Substitutions in a minibinder against a TetR/AcrR family regulator

Target, a TetR/AcrR family transcriptional regulator from Eubacteriales: MPEARSNRRVRFTRSALREALIDLILEKPLVSITVKDICARADINRSTFYLHFKDVTDILRTTEDEIFEHMHEHAPMHERECRDLQEIKGFFIDFLEQIRSNPRIMKVIQVLCSEQGDPYFVRKLQTMTYEAFLDGWDMHMMPEMSEQRKLLVFSYIISGMVSMLSTWATRAQDTPTEQVVSLLMGLMWHGLDCFAASDPKSAFPTE

Starting binder, 72 residues: MSKKEKEDEELLKELVKLFKEAAKKSKKNGNNRETLKEAIKELREKYPNNPNFYKEIVAAIMYVGFAYYFSR

Co-folded model of the target and the binder:
Amino acid sequence: MPEARSNRRVRFTRSALREALIDLILEKPLVSITVKDICARADINRSTFYLHFKDVTDILRTTEDEIFEHMHEHAPMHERECRDLQEIKGFFIDFLEQIRSNPRIMKVIQVLCSEQGDPYFVRKLQTMTYEAFLDGWDMHMMPEMSEQRKLLVFSYIISGMVSMLSTWATRAQDTPTEQVVSLLMGLMWHGLDCFAASDPKSAFPTE
Amino acid sequence: MSKKEKEDEELLKELVKLFKEAAKKSKKNGNNRETLKEAIKELREKYPNNPNFYKEIVAAIMYVGFAYYFSR
């Protein structure tokens, strides 16, 4: 009973501190946020803060982990039968729309992706996207392309996707989701046309 | 729908099915890379002049890989 009570109090305290950080992220520059600010917003003393977190960076990382968990929770988790490119496009539209369905979280993502935000957050998005490609698929399924070329091509595609999504979140958020997905898929699709070309001067050789 | 568009749709459908089955087998026990290579080779022979073949492989990998990543 005391252990269960203590665990609920710990979870409540950590959540209150993270919510206070989120409030502050939306109000002032990330670099200017202090432990004092967070504690004052949460109405929690500093000694209690240091029982749970080392510093602002520590609580920031935990808060970012919750944003990534939100992405997992709102991803289409059910298998969809996609029979053509339009249905695959619809799958990605639905995914991005579900992430965007929480305006508060989207505003936090916008701040973290901005020039005044957290470069670690953007880099983690890139890493997660890269791992999703490689963990899901062995790129050896494109046997006419060397391993080095696969890495170069997918490094380009992944970095471009994350950069476009980051720009969308920070500077172009009024662009409809359908248009952003169309741009991503169109650039990928037509960029890959270079591997269908017979002109070796205009495309990477596949051997 | 043109003849080429119907062919592209059929190829993508077969590729998605193939990669979903591969993801299930990989989850259970090990790498089925050689089996996948042979199945892709058979699809190549079925659609020998489809200029979109590799692009549809990439689209299918992106979809199934993404769905697999977020299902764990």
């Amino acid at each position: 009973m005391p252990e269960a009570r203590s665990n609920r109090r710990v979870r409540f305290t950590r959540s209150a501190l993270r919510e206070a950080l989120i409030d502050l992220i939306l109000e002032k520059p990330l670099v200017s946020i202090t432990v004092k600010d967070i504690c004052a917003r949460a109405d929690i003393n500093r000694s209690t803060f240091y029982l749970h977190f080392k510093d602002v960076t520590d609580i920031l990382r935990t808060t970012e982990d919750e944003i990534f968990e939100h992405m997992h929770e709102h991803a289409p988790m059910h298998e969809r039968e996609c029979r053509d490119l339009q249905e695959i496009k619809g799958f990605f539209i639905d995914f991005l729309e579900q992430i965007r369905s929480n305006p508060r979280i989207m505003k936090v993502i916008q701040v973290l992706c901005s020039e005044q935000g957290d470069p670690y957050f953007v880099r983690k998005l890139q890493t997660m996207t890269y791992e999703a490609f490689l963990d899901g698929w062995d790129m050896h399924m494109m046997p006419e392309m060397s391993e080095q070329r696969k890495l170069l091509v997918f490094s380009y595609i992944i970095s471009g996707m994350v950069s476009m999504l980051s720009t969308w979140a920070t500077r172009a958020q009024d662009t409809p989701t359908e248009q952003v997905v169309s741009l991503l898929m169109g650039l990928m699709w037509h960029g890959l046309d270079c591997f269908a070309a017979s002109d070796p001067k205009s495309a990477f050789p596949t051997e | 729908m043109s003849k080429k568009e119907k062919e592209d749709e059929e190829l993508l459908k077969e590729l998605v099915k193939l990669f979903k089955e591969a993801a299930k087998k990989s989850k259970k026990n090990g790498n089925n890379r050689e089996t996948l290579k042979e199945a892709i080779k058979e699809l190549r022979e079925k659609y020998p002049n489809n200029p979109n073949f590799y692009k549809e492989i990439v689209a299918a990998i992106m979809y199934v890989g993404f769905a697999y990543y977020f299902s764990r």

The site on the target is largely helical, with hydrophobic side chains that include Leu85, Ile88, Phe91, Phe92, Phe95, Phe133, Trp137, Met188 and Trp189. It also takes in a loop running from Ala75 to Asp84 and the acidic residues Glu131, Asp135, Asp138 and Asp193. All structures and binding outcomes here are computer predictions, not measurements. The starting binder, which serves as the first lead, has no reliably modelled position on the target.

Mutant 1. Against the current lead, threonine in place of Phe66 is predicted to make a better binder. The complex now takes a definite shape, with Thr66, in the binder's third helix, resting against the target's Phe91, Phe92 and Phe95. A likely reading is that this aromatic cluster has room for a small branched side chain but is crowded by another ring. The mutant becomes the current lead.

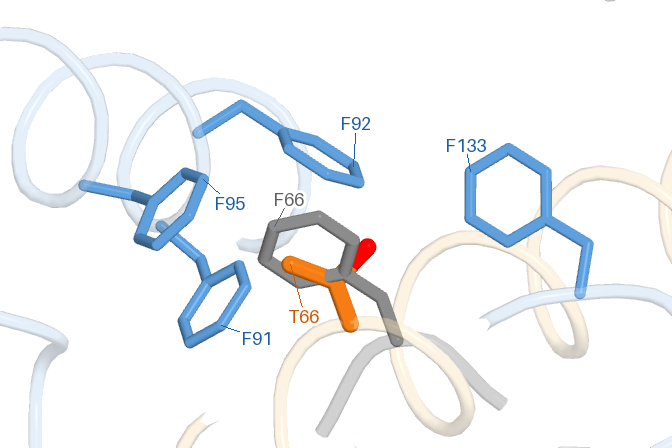
Threonine in place of Phe66, with the old side chain in gray, the new one in orange and the target's Phe91, Phe92, Phe95 and Phe133 in blue. The close-ups each come from a single predicted structure, whose polar contacts are dashed; only those that persist from model to model count as bonds in the text.

Mutant 2. With leucine in place of Glu56, leucine in place of Tyr63 and phenylalanine in place of Gly65, all in helix 3, the mutant is predicted to bind far less strongly than the current lead. In the lead, Glu56 lies against the target's Trp189, and Gly65 just grazes its Ala132. Tyr63 hydrogen-bonds to the backbone of target Arg80 while covering Cys82, Ile88 and Phe91. Leucine cannot make that bond, and a ring at position 65 may not fit, but the mutant gives no dependable complex in which to check either idea. The lead stays.

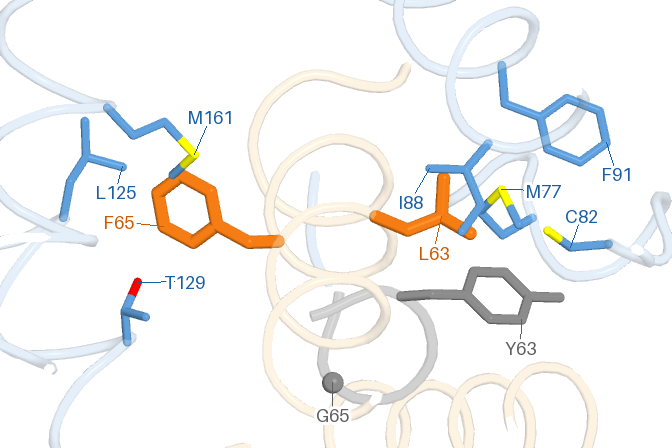
Leucine in place of Tyr63 and phenylalanine in place of Gly65, with target residues including Cys82, Ile88, Phe91 and Thr129.

Mutant 3. Were the binder to take on lysine in place of Arg33, isoleucine in place of Ala59 and arginine in place of Tyr69, the expected result would be a large loss of binding. The lead's Arg33, in helix 2, forms a salt bridge with target Asp138. In helix 3, Ala59 brushes the target's Leu85 and Ile88, while Tyr69 lies on its Met128, Glu131 and Ala132 and hydrogen-bonds to Glu131. The mutant cannot be placed with confidence and is dropped. Crowding at 59 or loss of the ring at 69 could each be responsible.

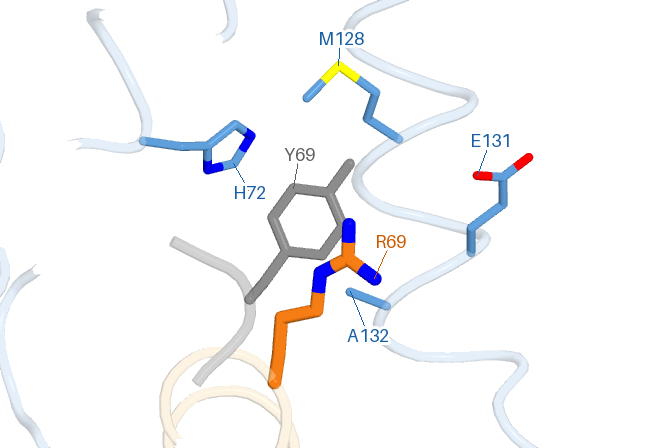
Arginine in place of Tyr69, beside the target's His72, Met128, Glu131 and Ala132.

Mutant 4. For glutamine in place of Ala67, the predicted call is essentially no change in binding. The new helix 3 side chain keeps alanine's contact with target Phe91 and reaches far enough to hydrogen-bond to the backbone of target His78. Elsewhere, binder Lys20 loses its bond to the backbone of target Arg80, and packing contacts come and go. Gains and losses may simply cancel. The lead keeps Ala67.

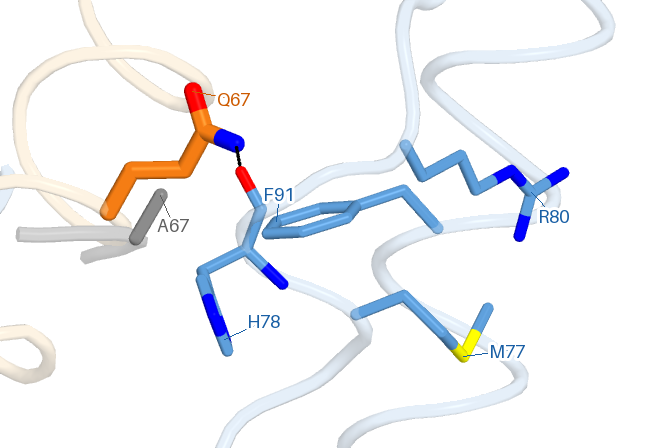
Glutamine in place of Ala67, beside the target's Met77, His78, Arg80 and Phe91.

Mutant 5. With tyrosine in place of Phe70 and glutamine in place of Ser71, modelled binding is weaker. Near the end of helix 3, the lead's Phe70 nestles among the target's Met71, His72, Ala75, Phe95 and Met128, whereas Ser71 hardly reaches target Met77. An added hydroxyl could be costly in those mostly nonpolar surroundings, though the glutamine cannot be excluded and the mutant's placement is uncertain. Neither substitution is kept.

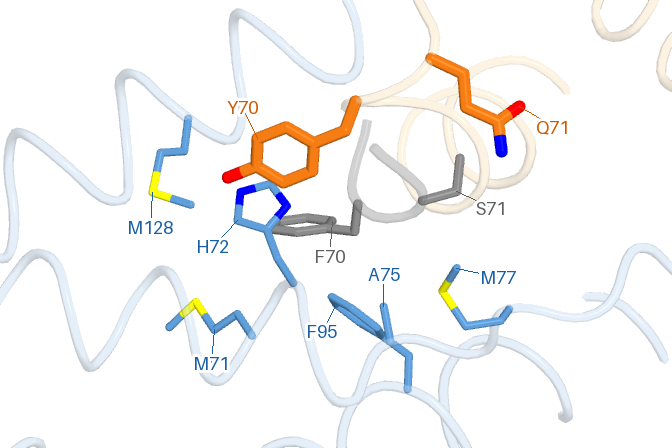
Tyrosine in place of Phe70 and glutamine in place of Ser71, overlaid on the lead's pose beside the target's Met71, His72, Met77, Phe95 and Met128.

Mutant 6. Once it has aspartate in place of both Glu56 and Tyr69, the binder is expected to grip the target far more loosely than the current lead does. No reliable complex emerges. The shorter side chain at 56 may fall short of target Trp189. At 69, a negative charge replaces a ring that hydrogen-bonds to target Glu131, so repulsion is plausible on top of lost packing. The lead is unchanged.

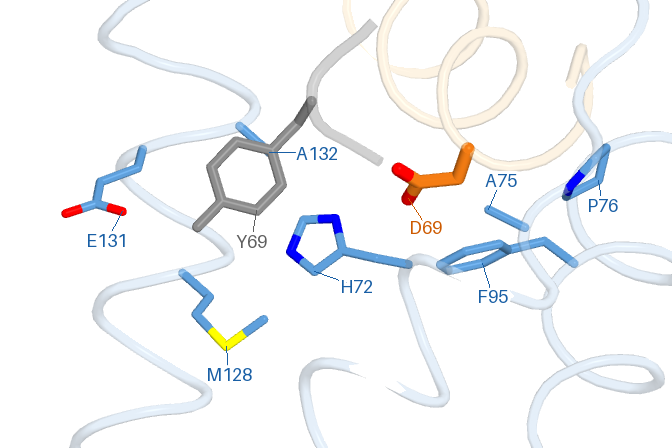
Aspartate in place of Tyr69, overlaid on the lead's pose with target residues including Met128, Glu131 and Ala132.

Mutant 7. Against the current lead, glycine in place of Lys20 is predicted to leave a much poorer binder. From helix 1, the lysine reaches the target's loop, forming a salt bridge with Glu79 and a hydrogen bond to the backbone of Arg80. Glycine offers neither, and the binder no longer settles in a clear position. This single substitution shows that the position matters, although the cause could be glycine's tendency to destabilize helices as well as the missing contacts. Lys20 stays.

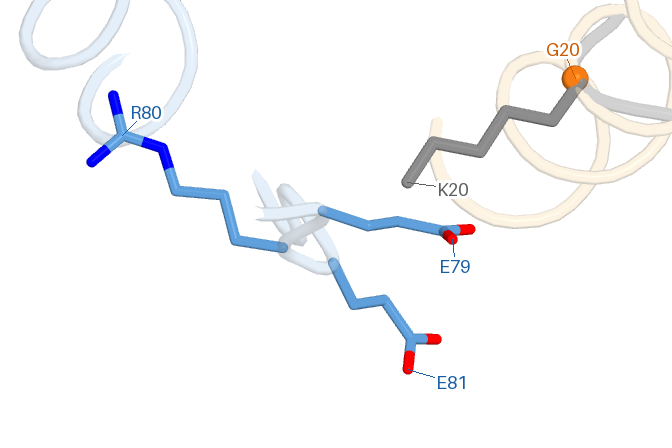
Glycine in place of Lys20, overlaid on the lead's pose beside the target's Glu79, Arg80 and Glu81.

Mutant 8. Carrying asparagine in place of Ile61 and methionine in place of Tyr63, the mutant is computed to bind far less strongly than the current lead. The lead's Ile61, in helix 3, sits against the target's Phe133 and Trp137. Asparagine makes that position polar, while methionine removes both the ring and the hydroxyl with which Tyr63 holds the target's loop. With no trustworthy structure, this mutant alone cannot separate the two effects, and it is set aside.

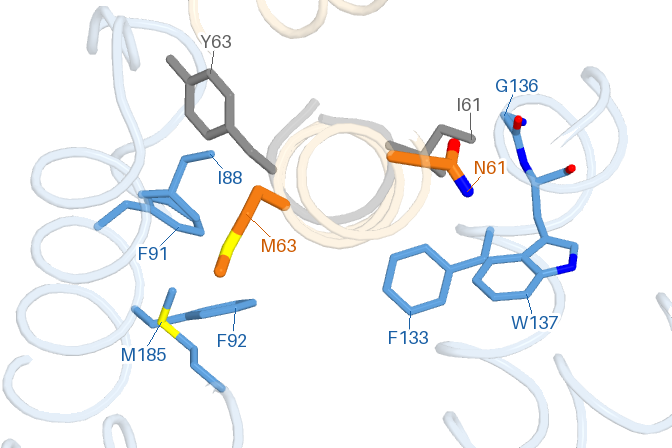
Methionine in place of Tyr63 and asparagine in place of Ile61, with target residues including Ile88, Phe91, Phe133 and Trp137.

Mutant 9. Were the binder to take on lysine in place of Glu9, glutamine in place of Leu12 and arginine in place of Tyr54, predicted binding would fall sharply. In helix 1, Glu9 sits near the like-charged target Asp84, so lysine looks chemically reasonable. However, Leu12 covers the target's Asp84, Leu85 and Ile88, and Tyr54 in helix 3 meets its Met142 and hydrogen-bonds to its Glu144. Making both more polar may outweigh any benefit from the charge. The bound arrangement becomes uncertain, and the lead stands.

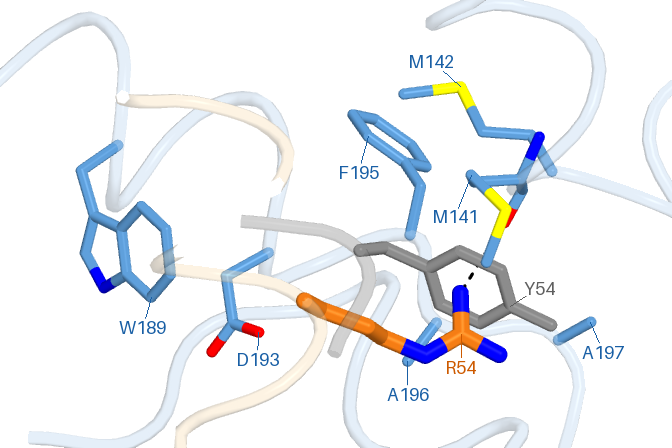
Arginine in place of Tyr54, with target residues including Met142, Trp189, Asp193 and Ala196.

Mutant 10. For phenylalanine in place of Val16 and tyrosine in place of Phe19, the predicted call is reduced binding. Both lie in helix 1, where Val16 skims target Cys82 and Phe19 rests on the target's Trp137 and Met141. A light contact need not mean there is room for a ring, and a hydroxyl may suit the nonpolar neighbours of position 19 poorly. No firm pose is available to test either inference, and the pair is dropped.

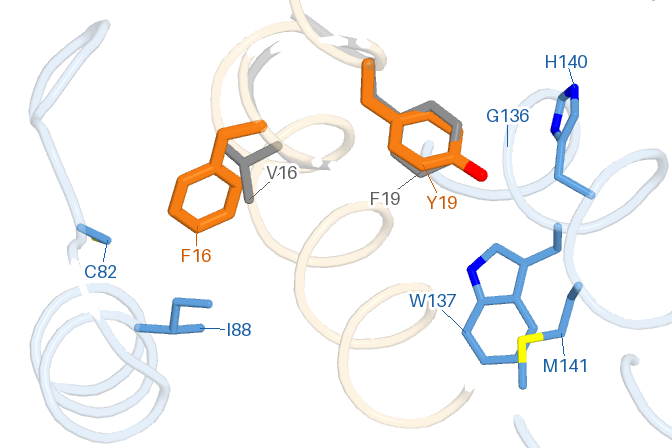
Tyrosine in place of Phe19 and phenylalanine in place of Val16, with target residues including Cys82, Ile88, Trp137 and Met141.

Mutant 11. With lysine in place of Tyr54, arginine in place of Lys55 and lysine in place of Met62, computed binding is far weaker. In the lead's helix 3, Met62 reaches among the target's Phe133, Met161 and Met188, and burying a charge there is the likeliest problem. The other substitutions could disturb Tyr54's packing on target Met142 and Lys55's salt bridge with target Asp193. The mutant finds no convincing position and is not kept.

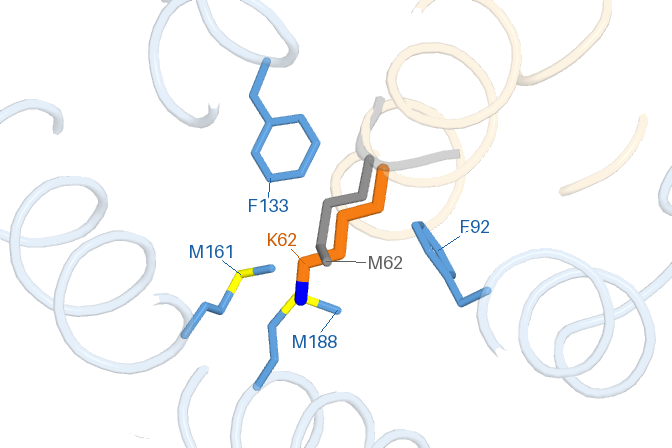
Lysine in place of Met62, overlaid on the lead's pose beside the target's Phe92, Phe133, Met161 and Met188.

Mutant 12. Once it has glycine in place of Asn32 and glutamine in place of Tyr63, the binder is expected to hold the target much more loosely than the current lead does. Its placement is again unresolved. Asn32 lies in a binder loop with no steady target contact, which points toward the loss of Tyr63's ring from the target's Cys82, Ile88 and Phe91. Added loop flexibility from glycine could also contribute. The lead stays.

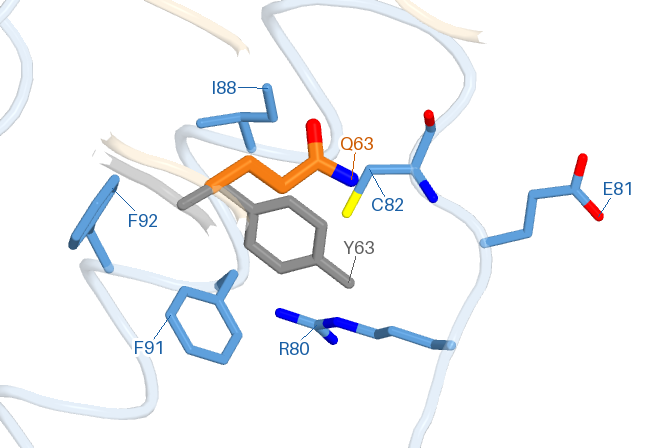
Glutamine in place of Tyr63, overlaid on the lead's pose with target residues including Arg80, Cys82, Ile88 and Phe91.

Mutant 13. Against the current lead, glutamine in place of Lys13, lysine in place of Arg33 and asparagine in place of Ile61 are predicted to make a better binder. In helix 1, where Lys13 has no lasting contact, Gln13 hydrogen-bonds to the backbone of target Arg83. Lys33 moves the salt bridge from target Asp138 to Asp135, and Asn61 stays against target Phe133 while trading Trp137 for Gly136. Binder Tyr54 loses its bond to target Glu144. The credit cannot be divided, but Lys33 and Asn61 are tolerated here, suggesting that their companions caused the losses in mutants 3 and 8. All three substitutions enter the lead.

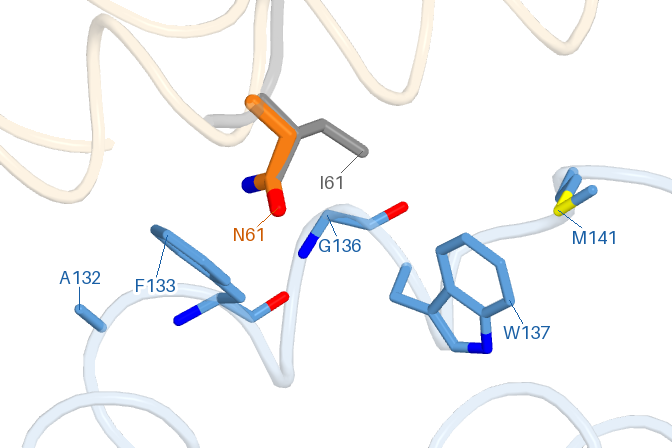
Asparagine in place of Ile61, beside the target's Ala132, Phe133, Gly136, Trp137 and Met141.

Mutant 14. With aspartate in place of Glu9, lysine in place of Ser26 and phenylalanine in place of Val58, the mutant is predicted to bind more strongly than the current lead. In helix 3, Phe58 keeps valine's contacts with the target's Trp137, Met141, Met188 and Leu192 and extends to Ile157. In helix 1, Lys26 forms a salt bridge with target Asp135 where serine has no steady partner, while Asp9 remains near the like charge of target Asp84. A better-filled pocket and the new charge pair may both help. This becomes the current lead.

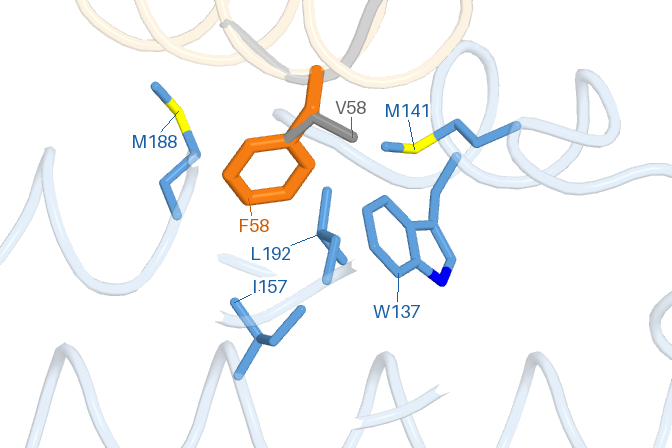
Phenylalanine in place of Val58, among the target's Trp137, Met141, Ile157, Met188 and Leu192.

Mutant 15. Were the binder to take on leucine in place of Glu56 and glutamine in place of Ala67, the predicted result would be improved binding. Leu56 keeps the contact with target Trp189 and adds Leu85, giving those hydrophobic residues a nonpolar neighbour. Gln67 again bonds to the backbone of target His78 and touches Met77 as well as Phe91. Binder Tyr63 also gains a bond to target His78, while Lys20 loses its bond to target Arg80. Since Gln67 alone is neutral in mutant 4, Leu56 or the pairing may explain the gain, but the background has changed too. Both are carried forward.

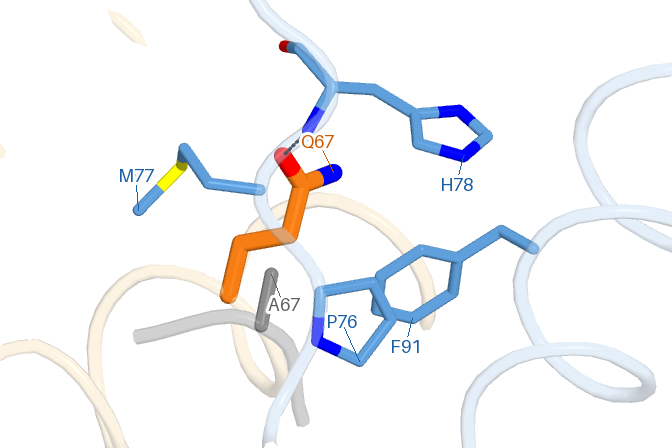
Glutamine in place of Ala67, beside the target's Pro76, Met77, His78 and Phe91.

Mutant 16. For asparagine in place of Asp9, glutamate in place of Lys41 and glutamine in place of Tyr63, the predicted call is greatly reduced binding. Asn9 removes the like charge beside target Asp84, and position 41, in helix 2, has no steady target contact either way. Gln63 still meets the target's Cys82, Ile88 and Phe91 but gives up tyrosine's packing and hydrogen bond with His78. The binder's Lys20 and Phe70 also lose hydrogen bonds, to target His78 and His72 respectively. A looser hold on the target's loop is the probable cause, and the lead is retained.

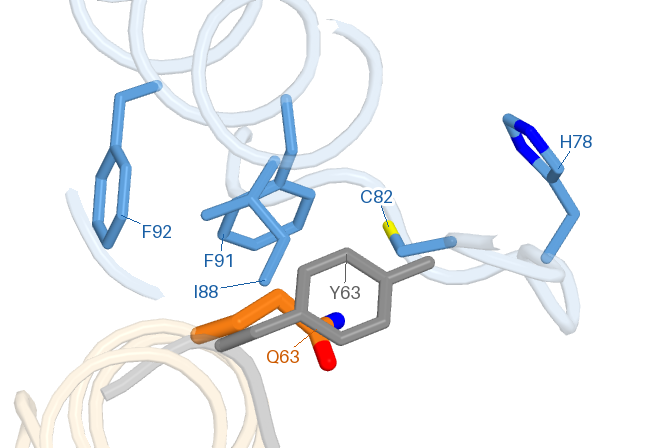
Glutamine in place of Tyr63, beside the target's His78, Cys82, Ile88, Phe91 and Phe92.

The best design overall is mutant 15, which accumulates the substitutions of mutants 1, 13, 14 and 15. It has a confidently modelled interface and is predicted to bind far better than the starting binder.

Final binder: MSKKEKEDDELLQELVKLFKEAAKKKKKNGNNKETLKEAIKELREKYPNNPNFYKLIFAANMYVGTQYYFSR

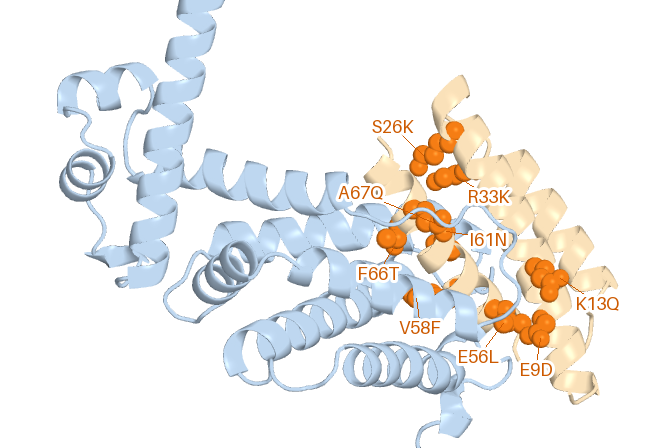
The whole final complex, with the target in pale blue, the binder in pale orange and the side chains that differ from the start as orange spheres.

The predictions favor a binder whose third helix fits the target's hydrophobic surface with side chains of matched size. That means a small threonine at 66 against the target's Phe91, Phe92 and Phe95, and nonpolar bulk from the binder's Leu56, Phe58, Met62 and Phe70. They also favor tyrosine at 63 and 69, where a ring supplies packing and a hydroxyl can bond to target His78 or Glu131. Every mutant replacing either tyrosine fares far worse, although none does so in isolation.

Around this core, the favored design uses polar side chains to hold the target's backbone: Lys20 and Gln67 bond to target His78, Gln13 to Arg83, and Asn61 to Phe133. The binder's Lys26, Lys33 and Lys55 pair with the target's Asp135, Asp138 and Asp193 respectively. The clearest things to avoid are phenylalanine at 66 and glycine at 20. On the less direct evidence of combined substitutions, the predictions also disfavor charge at 62 or 69, polar replacements for Leu12 or Tyr54, added hydroxyls at 19 or 70, and extra bulk at 16, 59 or 65.